Designing a nanobody against a Rhodococcus BetI-type repressor domain

A surface that mixes oily helices with polar, charged loops poses a chemical problem: a binder must cover the hydrocarbon without stranding polar groups away from water. The site considered here, on a BetI-type transcriptional repressor C-terminal domain-containing protein from an unclassified Rhodococcus, is such a surface.

Target sequence: MTGTAAQEAVPVNARLDLLFKIWRTEDGSERSPESVASDVSVALGRQVAAREISALREGTRTATRDMLEAIATVFPSSSSYLLDDSAAPSIHSQLSLIEEVLHGGITGMRLRTGDERMRIEHLTDLLGDLRRAREAGP

Starting nanobody (VHH): ELQLVESGGGLVQAGGSLTVSCAASGFTENIIVMGWSRQAPGKERELVAYITINGGTKYEDTVKGRFTISRDNAKNTLYLQMNSLKPEDTAMYYCARLEFFDGLKTYWGQGTQVTVSG

In silico complex, binder last:
Amino acid sequence: MTGTAAQEAVPVNARLDLLFKIWRTEDGSERSPESVASDVSVALGRQVAAREISALREGTRTATRDMLEAIATVFPSSSSYLLDDSAAPSIHSQLSLIEEVLHGGITGMRLRTGDERMRIEHLTDLLGDLRRAREAGP
Amino acid sequence: ELQLVESGGGLVQAGGSLTVSCAASGFTENIIVMGWSRQAPGKERELVAYITINGGTKYEDTVKGRFTISRDNAKNTLYLQMNSLKPEDTAMYYCARLEFFDGLKTYWGQGTQVTVSG
Repeated sequence: MTGTAAQEAVPVNARLDLLFKIWRTEDGSERSPESVASDVSVALGRQVAAREISALREGTRTATRDMLEAIATVFPSSSSYLLDDSAAPSIHSQLSLIEEVLHGGITGMRLRTGDERMRIEHLTDLLGDLRRAREAGP
Repeated sequence: ELQLVESGGGLVQAGGSLTVSCAASGFTENIIVMGWSRQAPGKERELVAYITINGGTKYEDTVKGRFTISRDNAKNTLYLQMNSLKPEDTAMYYCARLEFFDGLKTYWGQGTQVTVSG
């Protein structure tokens, strides 16, 4: 386990985009920017427009820290992900794997074609063994 | 904090039905996936079924059409309804939960034994 693979930085807009993709409404659609802006407005105590949320997600506007703190109250357990730049790459990798499971299941994932050493062992250890990966256990 | 407790296992005749349950004690808001795995004597643990936060379900091929995973959000309980049971379904059945809280966290129950006699 050699020491340091450099973690690629994950810009805030990419972190926010992934949160929308994971934390969906009960019908499986993403939360609307209007819905998120409404909750963020309550958290901040001022009006936040839906287009401001969209711009933050797209990376055309930079988020202030108080904005990120408010957004973190809207998406479960996202505070470190949004606010701690050094923690974000590891969390982003884990959430990206989860998003792939949510959309297509493990058999539909492209992790193996893009990274032949990539393993789905973490998810299979959590839910039993989709790949009979007991040797990779948690 | 969080504990998962399985129940409903037992002895059943081949062709019979059984429902196992997994109740969570404690509060959680960050569940991503819940599921069932099983381990037969001398064999590796294998995934049986899972259900995602979005309601998607997936089943291991040998149980498709016979087993149904479901949840009751009001009771914070996960179910696995097993029909047309076969002796090869004999195993310890484990409930599992994948949560996200500042990283991935895994919770497992202690298991409930299902024995199918032929």

All structures and binding effects here are computed predictions, with no experimental measurement behind them. Residues are numbered sequentially along each chain, not by an antibody scheme. Every mutation is in the binder, and each mutant is compared with the parent, the best design so far. The first parent, the starting nanobody, has no reliably predicted position on the target.

1. What happens when Leu104 to Lys puts a positive charge in CDR3, the third binding loop? Result: The mutant scores below the parent. A branched hydrocarbon gives way to a flexible amine that is costly to bury, but neither design is placed reliably enough to blame a particular contact.

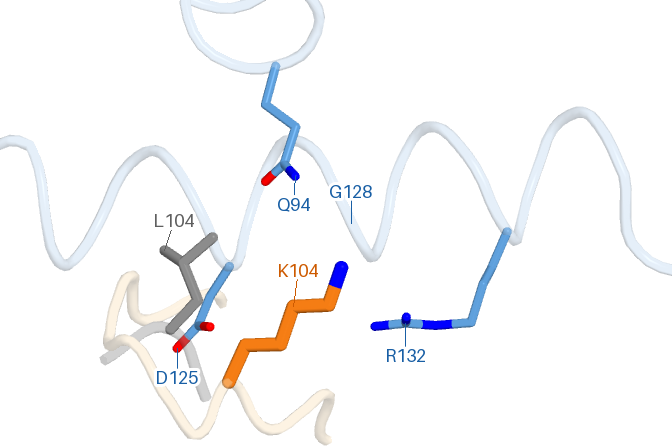
Leu104 to Lys, with the parent overlaid on the mutant's pose, shows the old side chain in gray, the new in orange, and target Gln94, Asp125, Gly128 and Arg132 in blue. Dashes in these pictures mark polar contacts in a single prediction; only those that persist from model to model count as bonds in the text.

2. How does Gly35 to Ser in CDR1 fare together with Tyr50 to Val in CDR2? Result: The pair scores about level with the parent. One position gains a hydroxyl and the other loses an aromatic ring. The binding geometry stays uncertain, and the two effects could be small or could cancel.

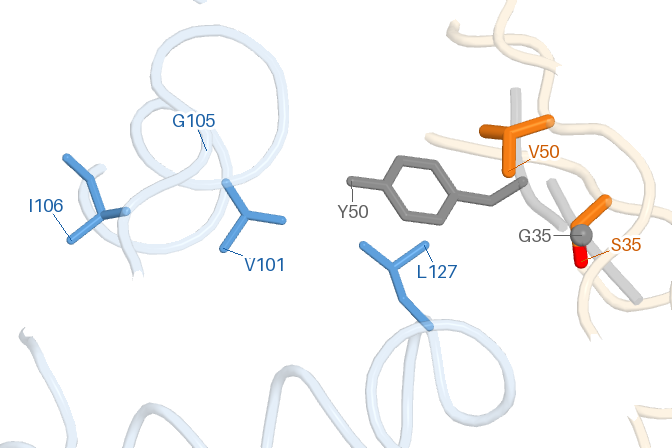
Gly35 to Ser and Tyr50 to Val appear with target Val101, Gly105, Ile106 and Leu127.

3. What about Met34 to Val in CDR1 with Leu104 to Thr in CDR3? Result: Predicted affinity is essentially unchanged. Both side chains become shorter and branch next to the backbone, with no dependable interface emerging.

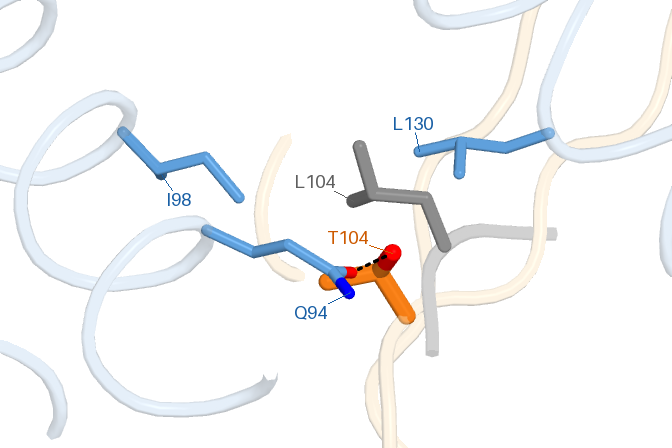
Leu104 to Thr is shown with target Gln94, Ile98 and Leu130.

4. What does Phe101 to Leu do in CDR3? Result: It scores much like the parent. The position stays hydrophobic without its ring, though the unsettled pose leaves its role unknown.

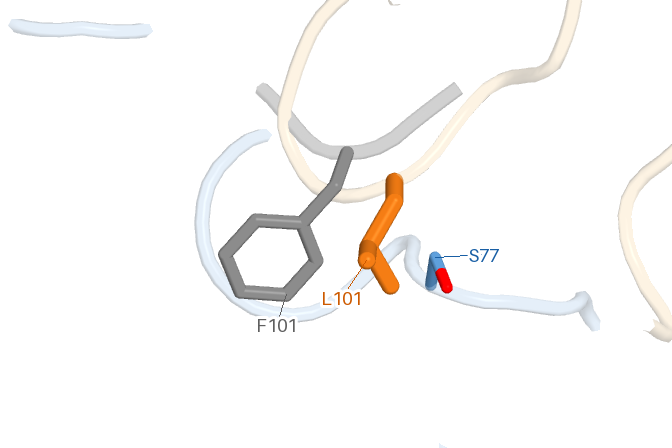
Phe101 to Leu is drawn with target Ser77.

5. How does CDR3 respond to Leu104 to His? Result: This mutation is expected to reduce affinity. Histidine, like lysine, brings polar nitrogen in place of hydrocarbon. That may be the cost, but there are no trustworthy contacts to confirm it.

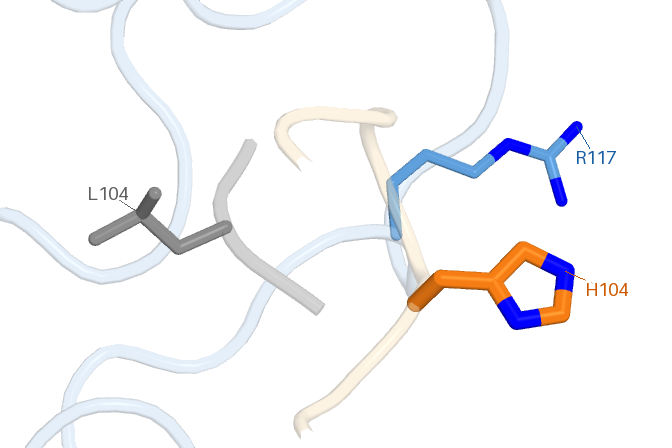
Leu104 to His appears with target Arg117, the parent overlaid on the mutant's pose.

6. What follows from Glu29 to Ile in CDR1 plus Tyr50 to Pro in CDR2? Result: Together they score below the parent. The first removes a charge, while the second restricts the backbone and removes an amide hydrogen. Proline might disturb the local fold, but the effects cannot be separated and the pose remains doubtful.

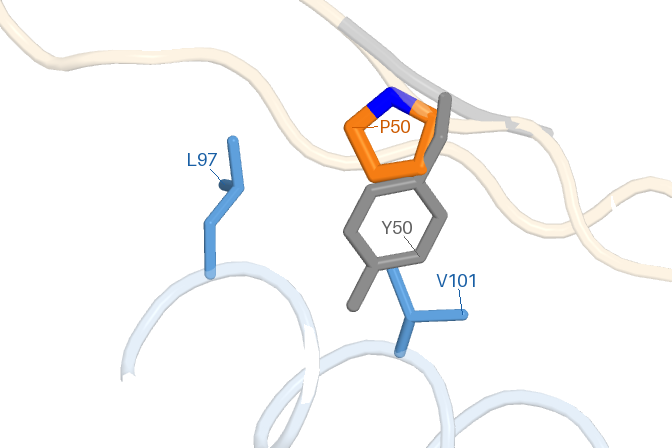
Tyr50 to Pro appears with target Leu97 and Val101, the parent overlaid on the mutant's pose.

7. Where do Lys58 to Glu in CDR2 and Leu98 to Asn in CDR3 leave the design? Result: It scores roughly even with the parent. A charge is reversed and an oily side chain turns polar, yet with neither design convincingly docked, this says little about what either position needs.

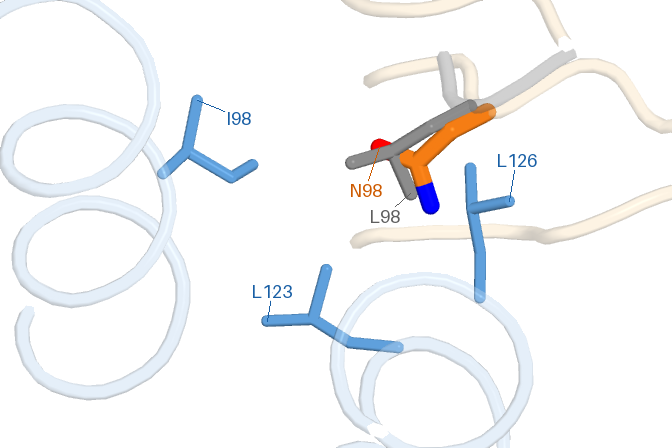
Binder Leu98 to Asn is shown with target Ile98, Leu123 and Leu126.

8. What if CDR1 takes both Ile32 to Tyr and Gly35 to Leu? Result: Affinity is expected to fall. Both add bulk, so crowding is possible, although no reliable structure shows it or singles out either mutation.

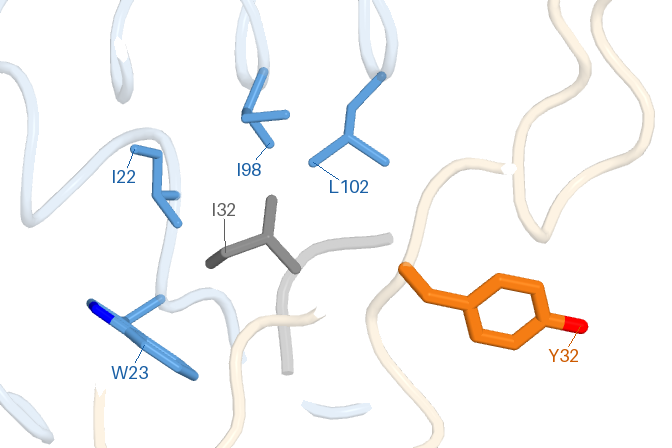
Ile32 to Tyr is drawn with target Ile22, Trp23, Ile98 and Leu102.

9. What is the effect of Val33 to Asn in CDR1? Result: The mutant scores below the parent, which is still the starting nanobody. An amide needs hydrogen-bond partners where valine needs none, a plausible penalty that the uncertain pose cannot verify.

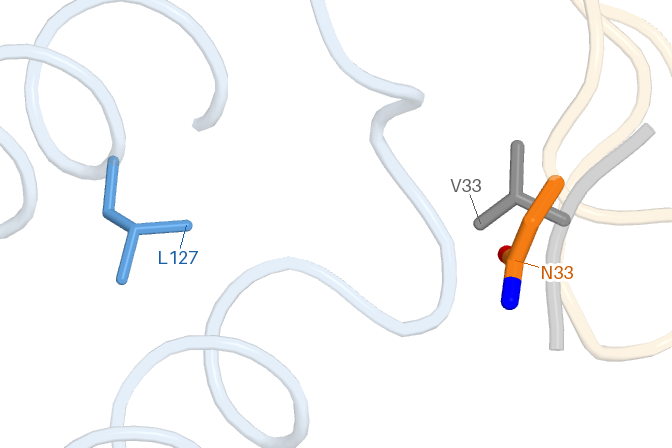
Val33 to Asn appears with target Leu127.

10. How does Ile32 to Leu in CDR1 compare? Result: It scores above the parent and is carried forward. The nanobody now has a credible pose, with its Leu32 resting against target Trp23 and Ile98. Leucine is an isomer of isoleucine with the branch one carbon farther out, so shape probably matters more than size here. Tyrosine may have been too large or polar, though it was never tried alone.

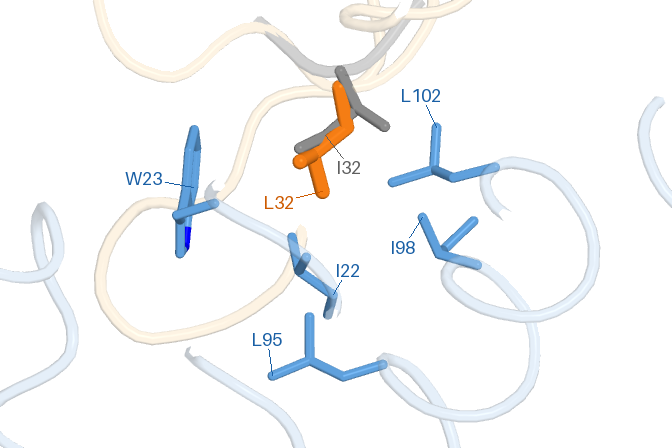
Ile32 to Leu is shown with target Ile22, Trp23, Leu95, Ile98 and Leu102.

11. What comes of pairing Asn54 to Gly with Lys58 to Asn in CDR2? Result: The pair is expected to enhance affinity, and both join the parent. Asn54 grazes target Arg24 and Leu102, whereas glycine lies lightly along the target loop from Thr25 to Gly28. Lys58 leans on target Ile106 and Met109 and forms a salt bridge with Glu116, while Asn58 only brushes target Glu116 and Ile120. A design can therefore improve despite losing a salt bridge. Glycine may let the two backbones approach, but neither mutation can be credited alone.

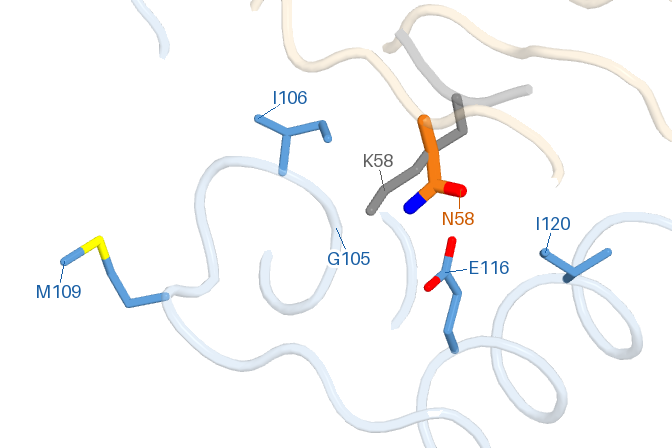
Lys58 to Asn is drawn with target Ile106, Met109, Glu116 and Ile120.

12. What does Thr106 to Phe do in CDR3? Result: Expected affinity hardly moves, and the parent stays. Both side chains lie against target Leu127, so the larger ring finds no additional partner.

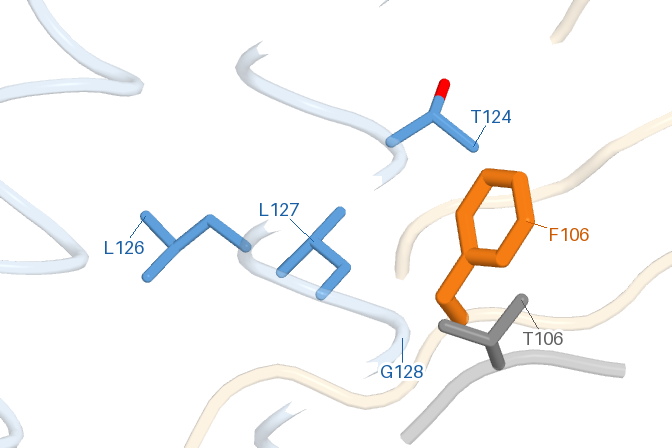
Thr106 to Phe appears with target Thr124, Leu126, Leu127 and Gly128.

13. How does Leu104 to Asn in CDR3 fare? Result: It scores far below the parent. Leu104 nestles against target Gln94, Ile98 and Leu126, and its backbone hydrogen-bonds to Gln94. With asparagine, the nanobody can no longer be placed reliably. The two side chains are similar in size, which suggests that the trouble is polarity on a largely oily patch.

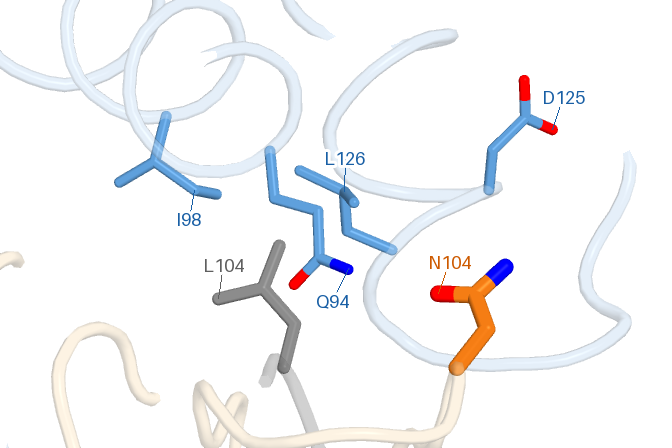
Leu104 to Asn, overlaid on the parent's pose, appears with target Gln94, Ile98, Asp125 and Leu126.

14. And what of Thr106 to Asn in the same loop? Result: The mutant scores on a par with the parent and is not kept. Contact with target Leu127 gives way to a hydrogen bond to the backbone of target Leu126 and contact with Asp129. Elsewhere, binder Leu47 parts from target Ile120. The gains and losses appear to balance.

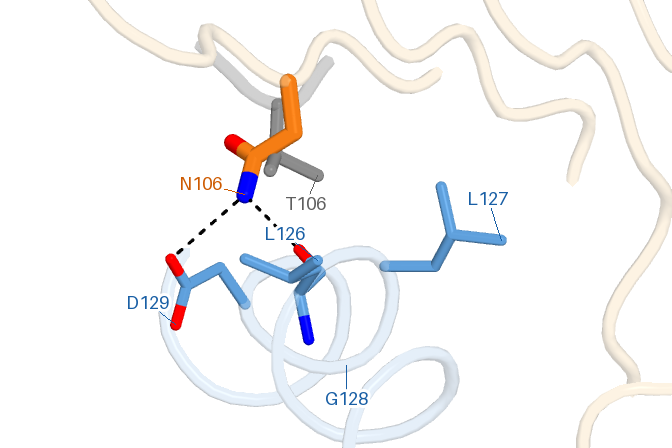
Thr106 to Asn is shown with target Leu126, Leu127, Gly128 and Asp129.

15. What happens with Val33 to Asp in CDR1? Result: It is expected to reduce affinity sharply. Valine sits against target Leu123, and the aspartate mutant has no dependable pose. Leucine offers a carboxylate nothing in return for the water it sheds. Together with the asparagine mutant, this suggests that binder position 33 needs to be nonpolar.

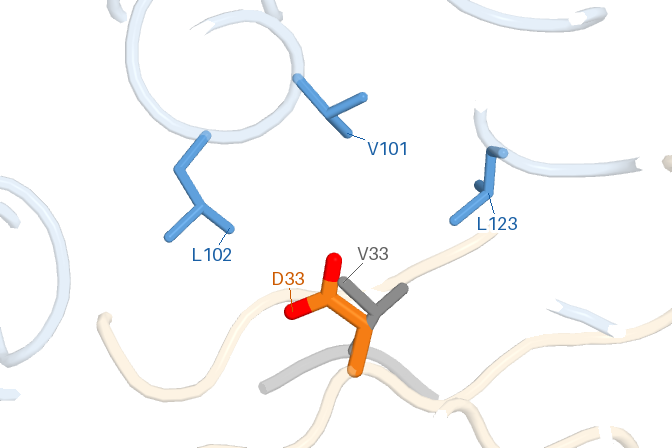
Val33 to Asp, overlaid on the parent's pose, appears with target Val101, Leu102 and Leu123.

16. How does the design respond to Gly103 to Ser in CDR3? Result: The mutant scores above the parent and replaces it. Either residue only skims target Gln94, and binder Leu47 loses its contact with target Ile120, so the contacts do not explain the gain. Serine might steady the loop by limiting backbone freedom.

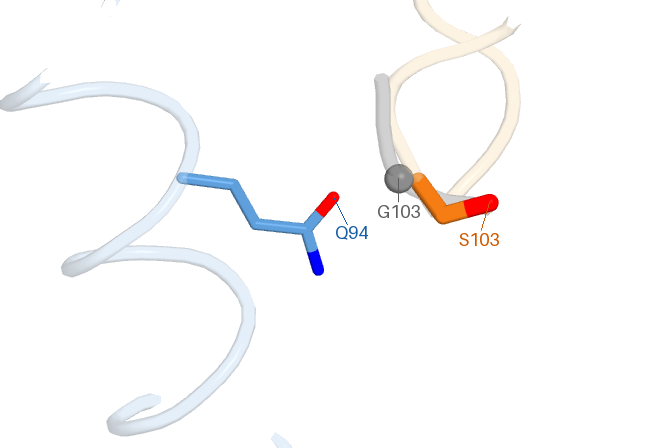
Gly103 to Ser is drawn with target Gln94.

17. What follows from Gly54 to Phe in CDR2? Result: A large loss of affinity is predicted. In the current parent, Gly54 makes a backbone-to-backbone hydrogen bond with target Gly28. Phenylalanine instead meets target Arg24, and the pose shifts. Binder Asn30 gains contact with target Trp23, but binder Ile53 leaves target Trp23 and Leu102, and framework Asn73 loses its hydrogen bond to target Glu26. The ring probably cannot fit where the backbones meet, and so displaces its neighbors.

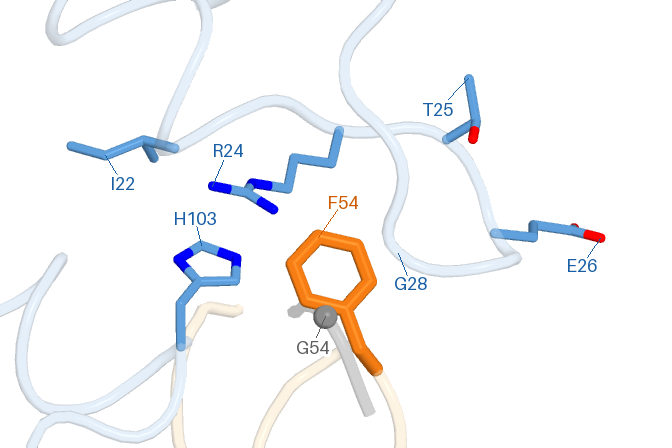
Gly54 to Phe is shown with target Arg24, Thr25, Glu26 and Gly28.

18. What is the effect of Leu104 to Phe in CDR3? Result: It is expected to enhance affinity and is kept. The ring touches the same target residues, Gln94, Ile98 and Leu126, although this position's backbone hydrogen bond to Gln94 is gone. Binder Phe100 exchanges target Ser77 for Gln94, and binder Asp102 gains a hydrogen bond to target Ser80 and contact with Ile91. A larger nonpolar surface may seat the loop better. That fits the losses with lysine, histidine and asparagine, while threonine was tolerated only alongside another mutation in a design without a settled pose.

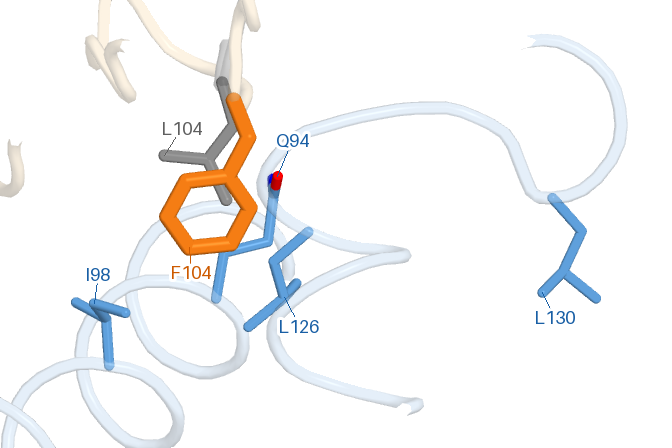
Leu104 to Phe is drawn with target Gln94, Ile98, Leu126 and Leu130.

The best design overall carries Ile32 to Leu, Asn54 to Gly, Lys58 to Asn, Gly103 to Ser and Leu104 to Phe. It scores far above the start, and its interface is predicted with moderate confidence.

Final nanobody: ELQLVESGGGLVQAGGSLTVSCAASGFTENILVMGWSRQAPGKERELVAYITIGGGTNYEDTVKGRFTISRDNAKNTLYLQMNSLKPEDTAMYYCARLEFFDSFKTYWGQGTQVTVSG

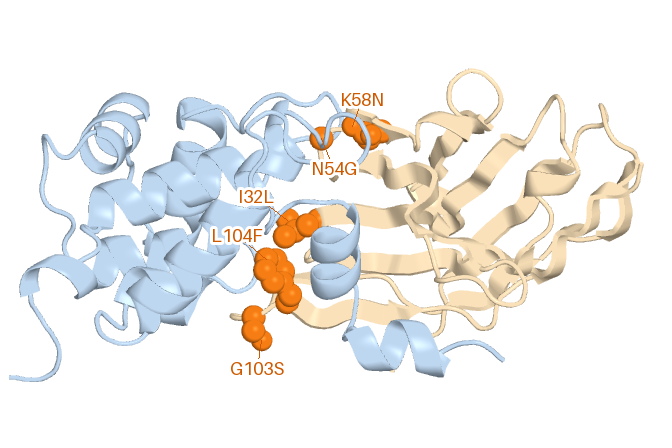
The final complex shows the target in pale blue, the binder in pale orange and the mutated side chains as orange spheres.

The predictions favor a hydrophobic center fitted to the target's helices. Binder Leu32 meets target Trp23 and Ile98, while binder Leu98, Phe100 and Phe104 together cover target Ile91, Gln94, Leu95, Ile98, Leu126 and Leu127. In CDR2, Tyr50 and Ile53 extend this cover to target Val101, Leu102, Met109 and Leu123. The clearest preferences in the binder are leucine at 32, a nonpolar residue such as valine at 33, and a large hydrophobe, best of all phenylalanine, at 104.

Around that center, the modelled hydrogen bonds join binder Asn30 to target Ser77, Gly54 to target Gly28, Asn73 to target Glu26, Asp102 to target Ser80 and Gln94, and Trp108 to the backbone of target Leu127. In the binder, the predictions favor glycine at 54 paired with asparagine at 58, and serine at 103, while 106 accepts threonine, phenylalanine or asparagine. They argue against a bulky ring at 54 and against charged or strongly polar side chains at 33 and 104.